Engineer: The target is an HNH endonuclease from Actinomycetes, possibly a single domain of it: MNKRFCCESCQVCFNQELRRARKRGLPSQRINRAEVFARDNYTCHICLKSIEDKPVVDHLIPLALKDSPGHVWENVAAAHAYCNGSKGARVRPEDYDLYIRLSLGGSVCA

The starting nanobody, numbered sequentially along its chain, is: DVQLVESGGGLVQPGGSLRLSCAASESIFRFRPMAWYRQGPGEQRELVAVIFGDGITYYADSVKGRFTISRDNAKNMVYLLMSNLRPEDTAVYYCNRLSSGPWGQGTQVTVSS

This is the structural model for those sequences.
Amino acid sequence: MNKRFCCESCQVCFNQELRRARKRGLPSQRINRAEVFARDNYTCHICLKSIEDKPVVDHLIPLALKDSPGHVWENVAAAHAYCNGSKGARVRPEDYDLYIRLSLGGSVCA
Amino acid sequence: DVQLVESGGGLVQPGGSLRLSCAASESIFRFRPMAWYRQGPGEQRELVAVIFGDGITYYADSVKGRFTISRDNAKNMVYLLMSNLRPEDTAVYYCNRLSSGPWGQGTQVTVSS
């Protein structure tokens, strides 16, 4: 079986998020996913537990939402793939709180 | 050009009100959450209020219920309506995105009898 896909868990798929933000005219930065995981100490921002296998990067305020801050360092965080899928395109009060915390130099677990 | 211009400060008696304004460049403002900070004499700059592009707001406990942040996305403007002012609200007020700079000159608010 020969699968040709790039999932949310790889840098190539993640680089496409930069292009998505640009297409929407949103703020965008180059972001290295490994640096996001290191910043977050491999902690899922959604469930607050360690990620043992194949972390993904979640946009706190999804790119699809009106007036999203875009693809920027303060708007991304580590997550379990399952937790990210379950959250979907919703934004939670905790996501705004984390955005503020990250903007001020804090971390997922503060 | 100047990237941030705060205005609307002044001298006011306790219990009074002021409305601060901030004109920001598009590069600072566009889609970003915006915030008001303040710095009192000999103090560190502290976050006062935040407003996201979608209108969601957050306030420091010391000002909650007395201050209201708002934004006009079409004009790249942010406002802070301050009510029931107290002497401890005396500070230079700055607007910015959620970041450590760049900073404008700020606008002085003095609450004194």

Analyst: Every structure and effect described here is computed by structure prediction, not measured.

Engineer: The first mutation is Gly53 to Lys in the binder's CDR2, where glycine grazes the target's Asp67. What happens?

Analyst: The modelled interface deteriorates sharply, and no reliable pose emerges. Lysine could complement aspartate, but there may be no room for its long side chain.

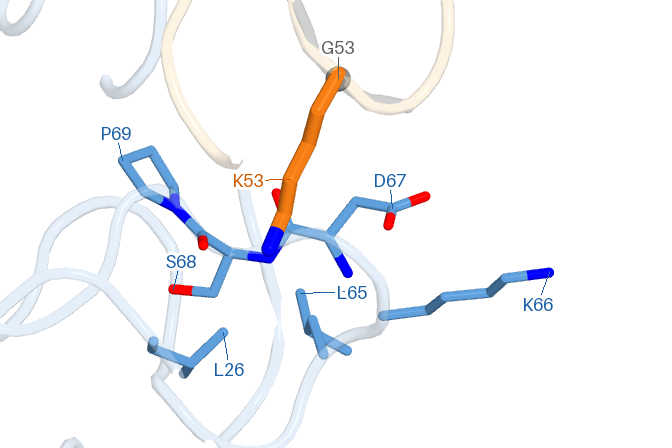
Gly53 to Lys is overlaid on the baseline pose near target Lys66 and Asp67, with the old side chain gray, the new one orange and target residues blue. These views use one predicted model apiece and draw its polar contacts as dashes; the description keeps to bonds found in a majority of the models.

Engineer: What about Phe52 to Leu? This CDR2 ring rests against the target's Ile61, Tyr96, Tyr99 and Ile100.

Analyst: The interface deteriorates, leaving the binder's placement uncertain. Leucine is hydrophobic too, but probably cannot cover this patch as a broad, flat ring does.

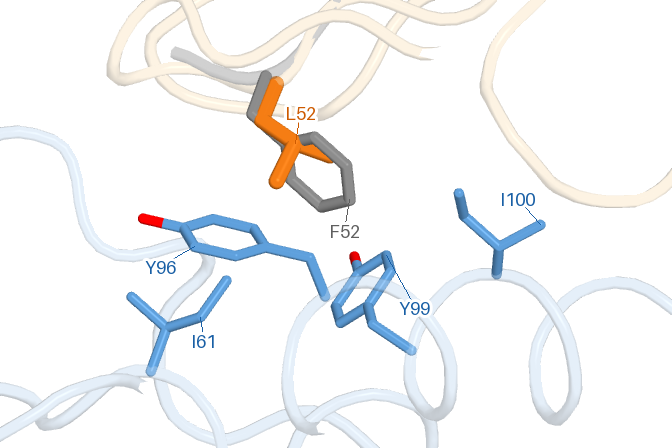
Phe52 to Leu is overlaid on the baseline pose beside target Ile61, Tyr96, Tyr99 and Ile100.

Engineer: And Phe52 to His, facing the same patch?

Analyst: There is a large deterioration, again without a dependable pose. Histidine keeps a ring, but is likely too small and polar for these neighbors.

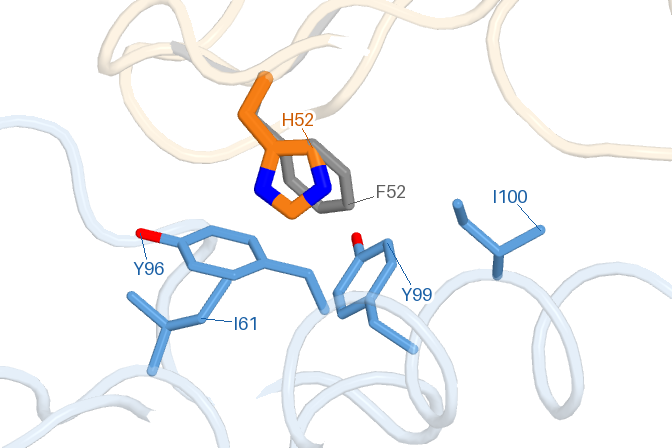
Phe52 to His is overlaid on the baseline pose among target Ile61, Tyr96, Tyr99 and Ile100.

Engineer: Next is Asp54 to Gly in CDR2. The aspartate lies against the target's Tyr96 and hydrogen-bonds to it.

Analyst: The modelled interface improves, and this variant becomes the baseline. Glycine gives up Tyr96 and only brushes the target's Asp67, so contacts don't explain the gain. Extra backbone freedom may suit this version of the loop.

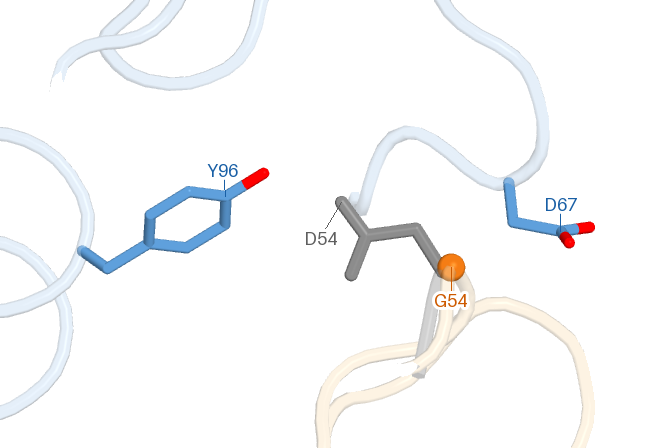
Asp54 to Gly is shown with target Asp67 and Tyr96.

Engineer: In CDR3, Leu98 packs against the target's helical Tyr99, Ile100 and Ser103. How does Leu98 to Ser fare?

Analyst: The interface deteriorates severely, with no trustworthy pose. A short, polar serine presumably leaves that hydrophobic surface uncovered.

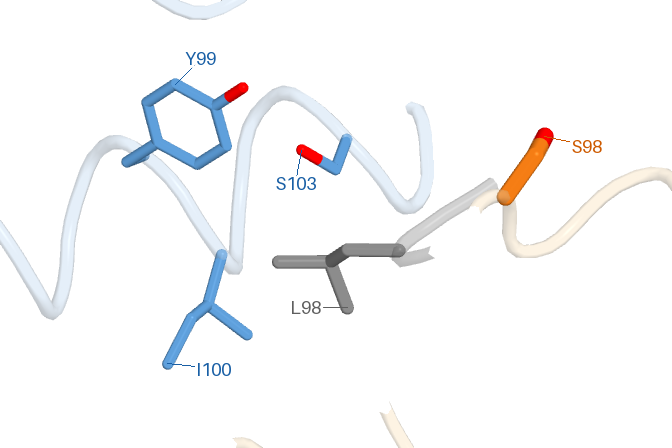
Leu98 to Ser is overlaid on the baseline pose by target Tyr99, Ile100 and Ser103.

Engineer: What does Gly53 to Ala do, where glycine still skims the target's Asp67?

Analyst: It improves the modelled interface and joins Gly54 in the baseline. Alanine only lightly touches the target's Lys66 and Asp67, but other binder residues gain contacts: Phe31 with Gly25, Phe52 with Asp67, and Gly54 through a backbone hydrogen bond to Asp67. A methyl group may settle the loop where lysine would crowd it.

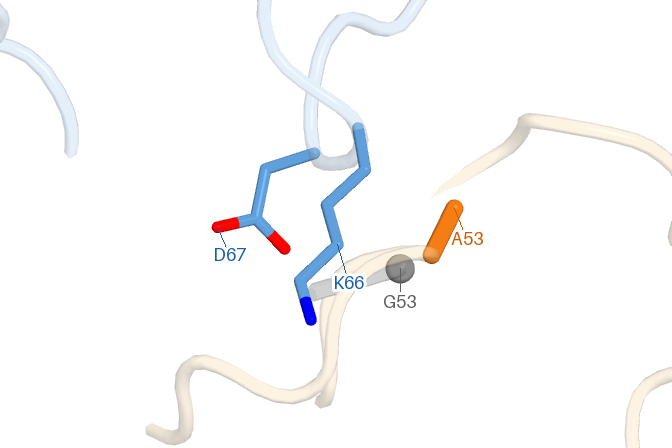
Gly53 to Ala is shown with target Lys66 and Asp67.

Engineer: Phe52 to Leu comes up on this baseline, where the ring meets the target's Asp67 as well as its hydrophobic patch. What follows?

Analyst: A steep deterioration, and the pose is unresolved. The changes next door apparently leave the need for phenylalanine intact.

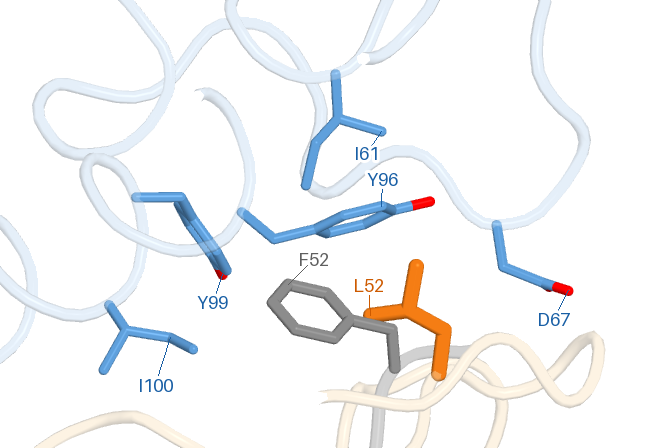
Phe52 to Leu is shown with target Ile61, Asp67, Tyr96, Tyr99 and Ile100.

Engineer: How about Gly55 to Lys? This CDR2 glycine hydrogen-bonds to the target's Asp67 through its backbone.

Analyst: The modelled interface is essentially unchanged, so Gly55 stays. Lysine makes the same bond, which needs no particular side chain, and gains no salt bridge.

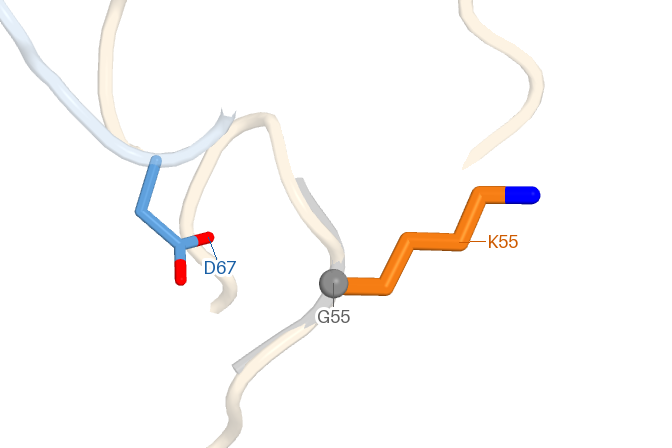
Gly55 to Lys is shown with target Asp67.

Engineer: And Leu98 to Arg, against the target's Tyr99, Ile100 and Ser103?

Analyst: The interface deteriorates greatly, and the binder finds no convincing position. Arginine offers length, but probably puts charge where nonpolar packing is needed.

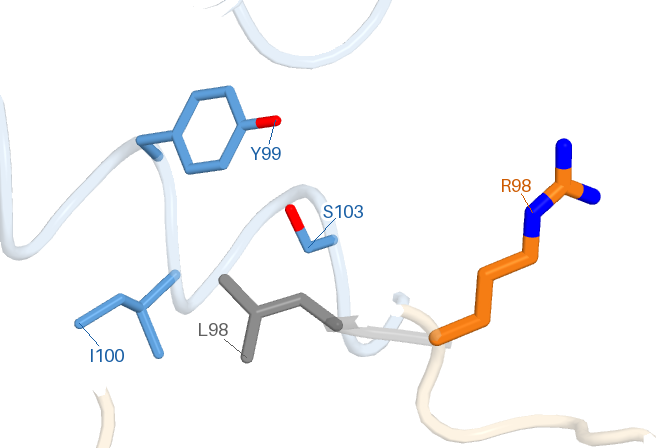
Leu98 to Arg is overlaid on the baseline pose near target Tyr99, Ile100 and Ser103.

Engineer: This variant pairs Arg30 to Ile in CDR1 with Tyr58 to Ile in CDR2. The arginine grazes the target's Pro27, and the tyrosine leans on its Ile100. What is the result?

Analyst: Together they make the modelled interface deteriorate. Ile30 has no lasting target contact, while Ile58 packs against the target's Tyr96 and Ile100. Neither mutation can be blamed individually.

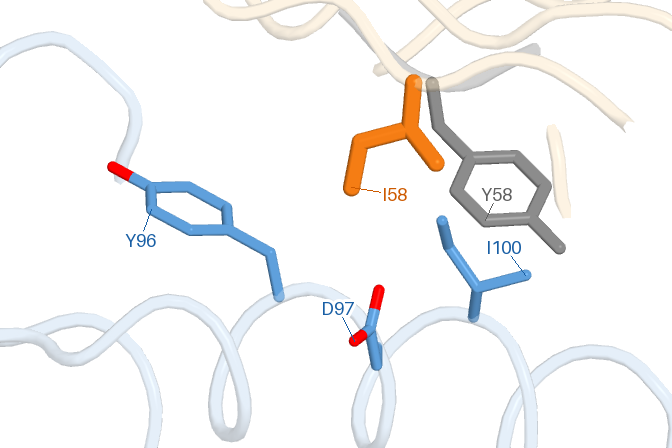
Tyr58 to Ile is shown with target Tyr96, Asp97 and Ile100.

Engineer: What about Phe52 to Leu with Ile56 to Val? Phe52 covers its usual patch, and Ile56, also in CDR2, contacts the target's Asp67 and Tyr96.

Analyst: The deterioration is large, with no credible pose. Leu52 alone does comparable damage, so this says little about valine.

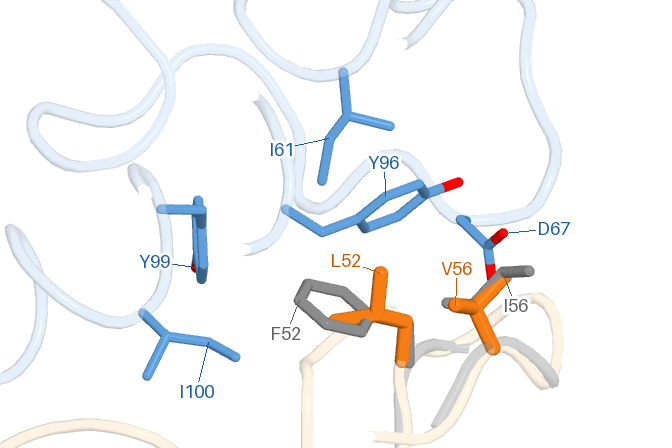
Phe52 to Leu and Ile56 to Val are overlaid on the baseline pose with target Ile61, Asp67, Tyr96, Tyr99 and Ile100.

Engineer: In CDR1, Pro33 sits against the target's Pro69 and Tyr99. What comes of Pro33 to Asn?

Analyst: The modelled interface deteriorates heavily. Asparagine only skims those residues and the target's Asp67. The binder's Phe31 loses the target's Leu26, although framework Leu47 gains the target's Leu104. Proline's rigid, nonpolar ring likely both packs and holds CDR1 in shape.

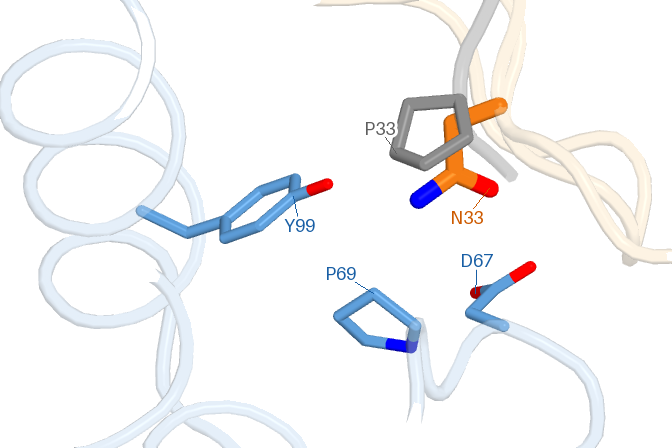
Pro33 to Asn is shown with target Asp67, Pro69 and Tyr99.

Engineer: Now Pro33 to Tyr comes with Gly54 to Tyr. The proline has those same partners, and the glycine's backbone bonds to the target's Asp67. How do they fare?

Analyst: The interface deteriorates drastically, and no pose is dependable. Either bulky ring could crowd the target or distort its own loop, and their effects can't be separated.

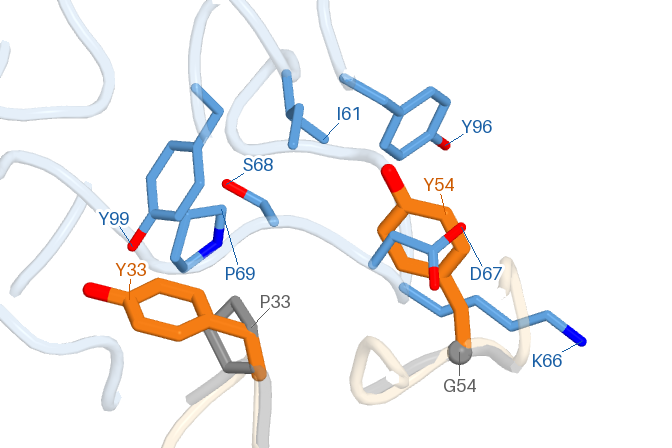
Pro33 to Tyr and Gly54 to Tyr are overlaid on the baseline pose near target Asp67, Pro69, Tyr96 and Tyr99.

Engineer: And Ile56 to Phe with Tyr58 to Arg? Ile56 touches the target's Asp67 and Tyr96, and Tyr58 its Ile100.

Analyst: The modelled interface improves, and both mutations enter the baseline. Phe56 lies against the target's Pro93 and Tyr96. Arg58 keeps the Ile100 contact and forms a salt bridge with the target's Asp97. Arginine plausibly suits this spot because its stem packs while its tip pairs with the acid, but the gain belongs to both mutations together.

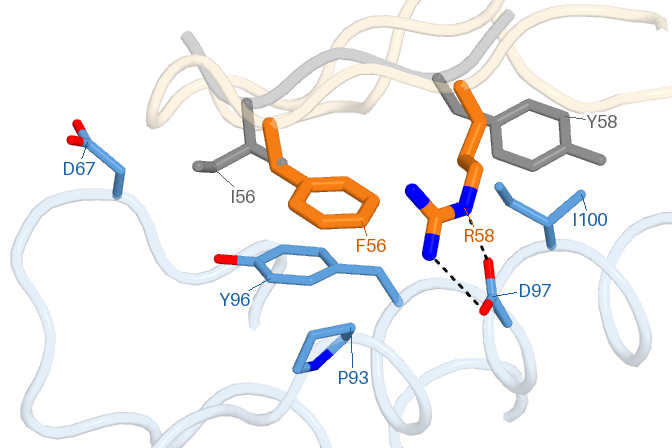
Ile56 to Phe and Tyr58 to Arg are shown with target Pro93, Tyr96, Asp97 and Ile100.

Engineer: What does Leu98 to Ala do at the target's Tyr99, Ile100 and Ser103?

Analyst: It makes the interface deteriorate sharply. Alanine has a backbone hydrogen bond to Ser103, but the packing is gone. Alongside serine and arginine, this suggests the position needs both bulk and hydrophobicity.

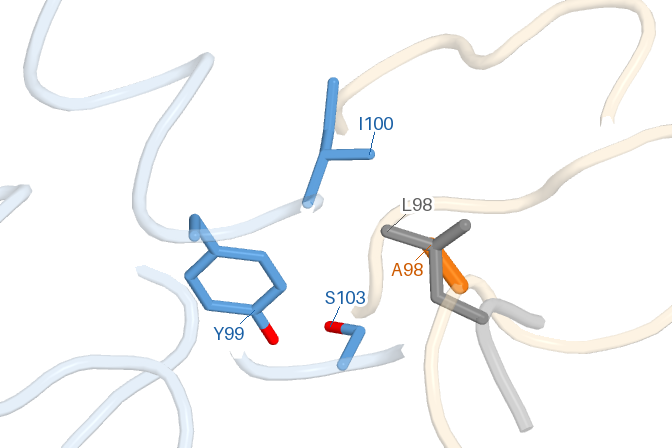
Leu98 to Ala is shown with target Tyr99, Ile100 and Ser103.

Engineer: How about Gly54 to Pro? In this baseline, glycine just brushes the target's Asp67.

Analyst: A large deterioration follows, even though proline and the binder's Phe31 both pack against Asp67. The contacts don't account for it. Proline's restricted backbone and missing amide hydrogen may be unsuited to this turn.

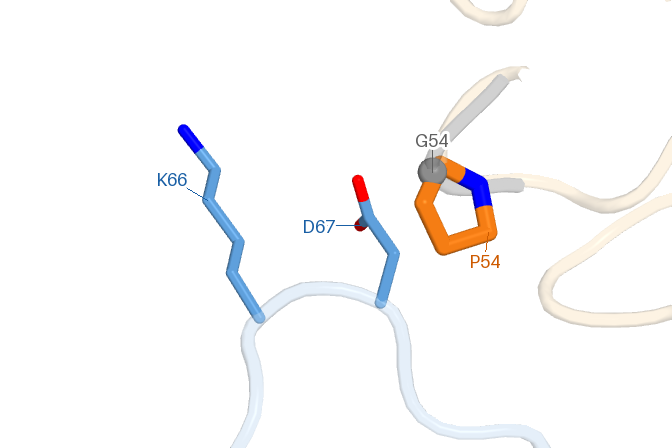
Gly54 to Pro is shown with target Lys66 and Asp67.

Engineer: And Phe56 to Val, replacing the ring that meets the target's Pro93 and Tyr96?

Analyst: The modelled interface holds about level, and Phe56 remains. Valine packs against the target's Asp67 and Tyr96, while the binder's Arg58 adds a hydrogen bond to the Pro93 backbone. With Arg58 present, a ring here seems optional.

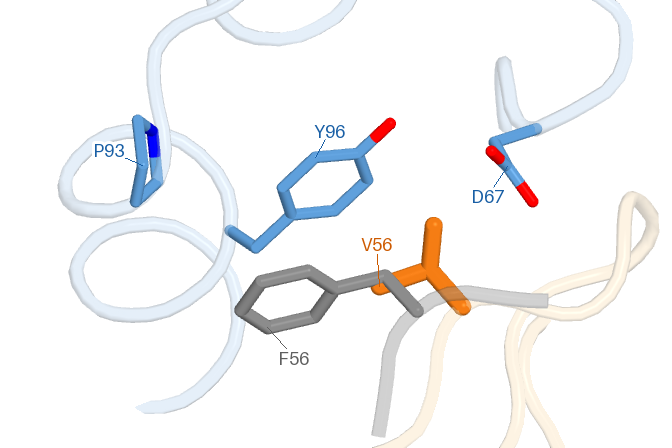
Phe56 to Val is shown with target Asp67, Pro93 and Tyr96.

Engineer: What happens with Gly54 to Asp, trading light contact with the target's Asp67 for the original side chain?

Analyst: There is no appreciable change, so Gly54 stays. Aspartate regains its packing and hydrogen bond with the target's Tyr96. Glycine's earlier advantage apparently depends on the surrounding loop, which has since changed.

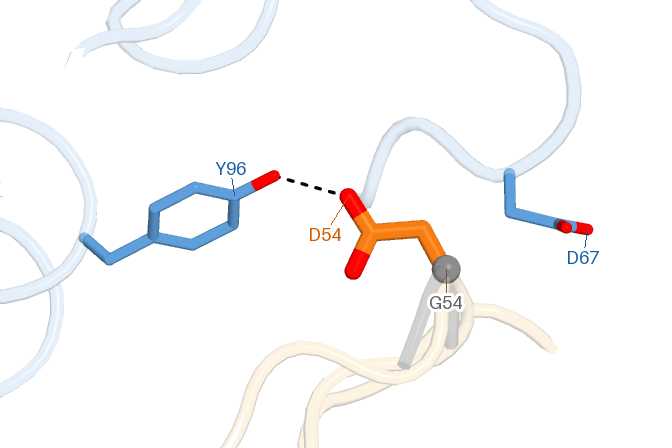
Gly54 to Asp is shown with target Asp67 and Tyr96.

Engineer: Which design is best overall?

Analyst: The one combining Gly53 to Ala, Asp54 to Gly, Ile56 to Phe and Tyr58 to Arg. Its modelled interface is confidently placed and greatly improved over the start. Its sequence is: DVQLVESGGGLVQPGGSLRLSCAASESIFRFRPMAWYRQGPGEQRELVAVIFAGGFTRYADSVKGRFTISRDNAKNMVYLLMSNLRPEDTAVYYCNRLSSGPWGQGTQVTVSS

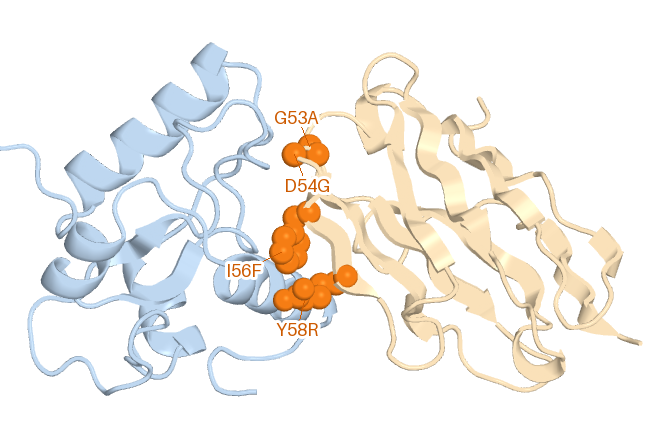
The final complex has the target in pale blue, the binder in pale orange and the side chains that differ from the start as orange spheres.

Engineer: What does this target want from a binder?

Analyst: The predictions favor hydrophobic coverage of the target's helix around Tyr96, Tyr99 and Ile100. On the binder, that means phenylalanine at 52, leucine at 98 and proline at 33. Binder Val50 also meets Ile100, while Phe31 and Arg32 rest on the target's loop at Pro27, though these positions go untested.

At the edge, the predictions favor a hydrophobic residue at 56, either phenylalanine or valine, together with arginine at 58 facing the target's Asp97. The CDR2 turn does best with a small alanine at 53, accepts glycine or aspartate at 54 in the final setting, and tolerates lysine at 55.

They argue against shrinking the side chains at 52 and 98 or making them polar, replacing Pro33 with asparagine, and placing lysine at 53 or proline at 54.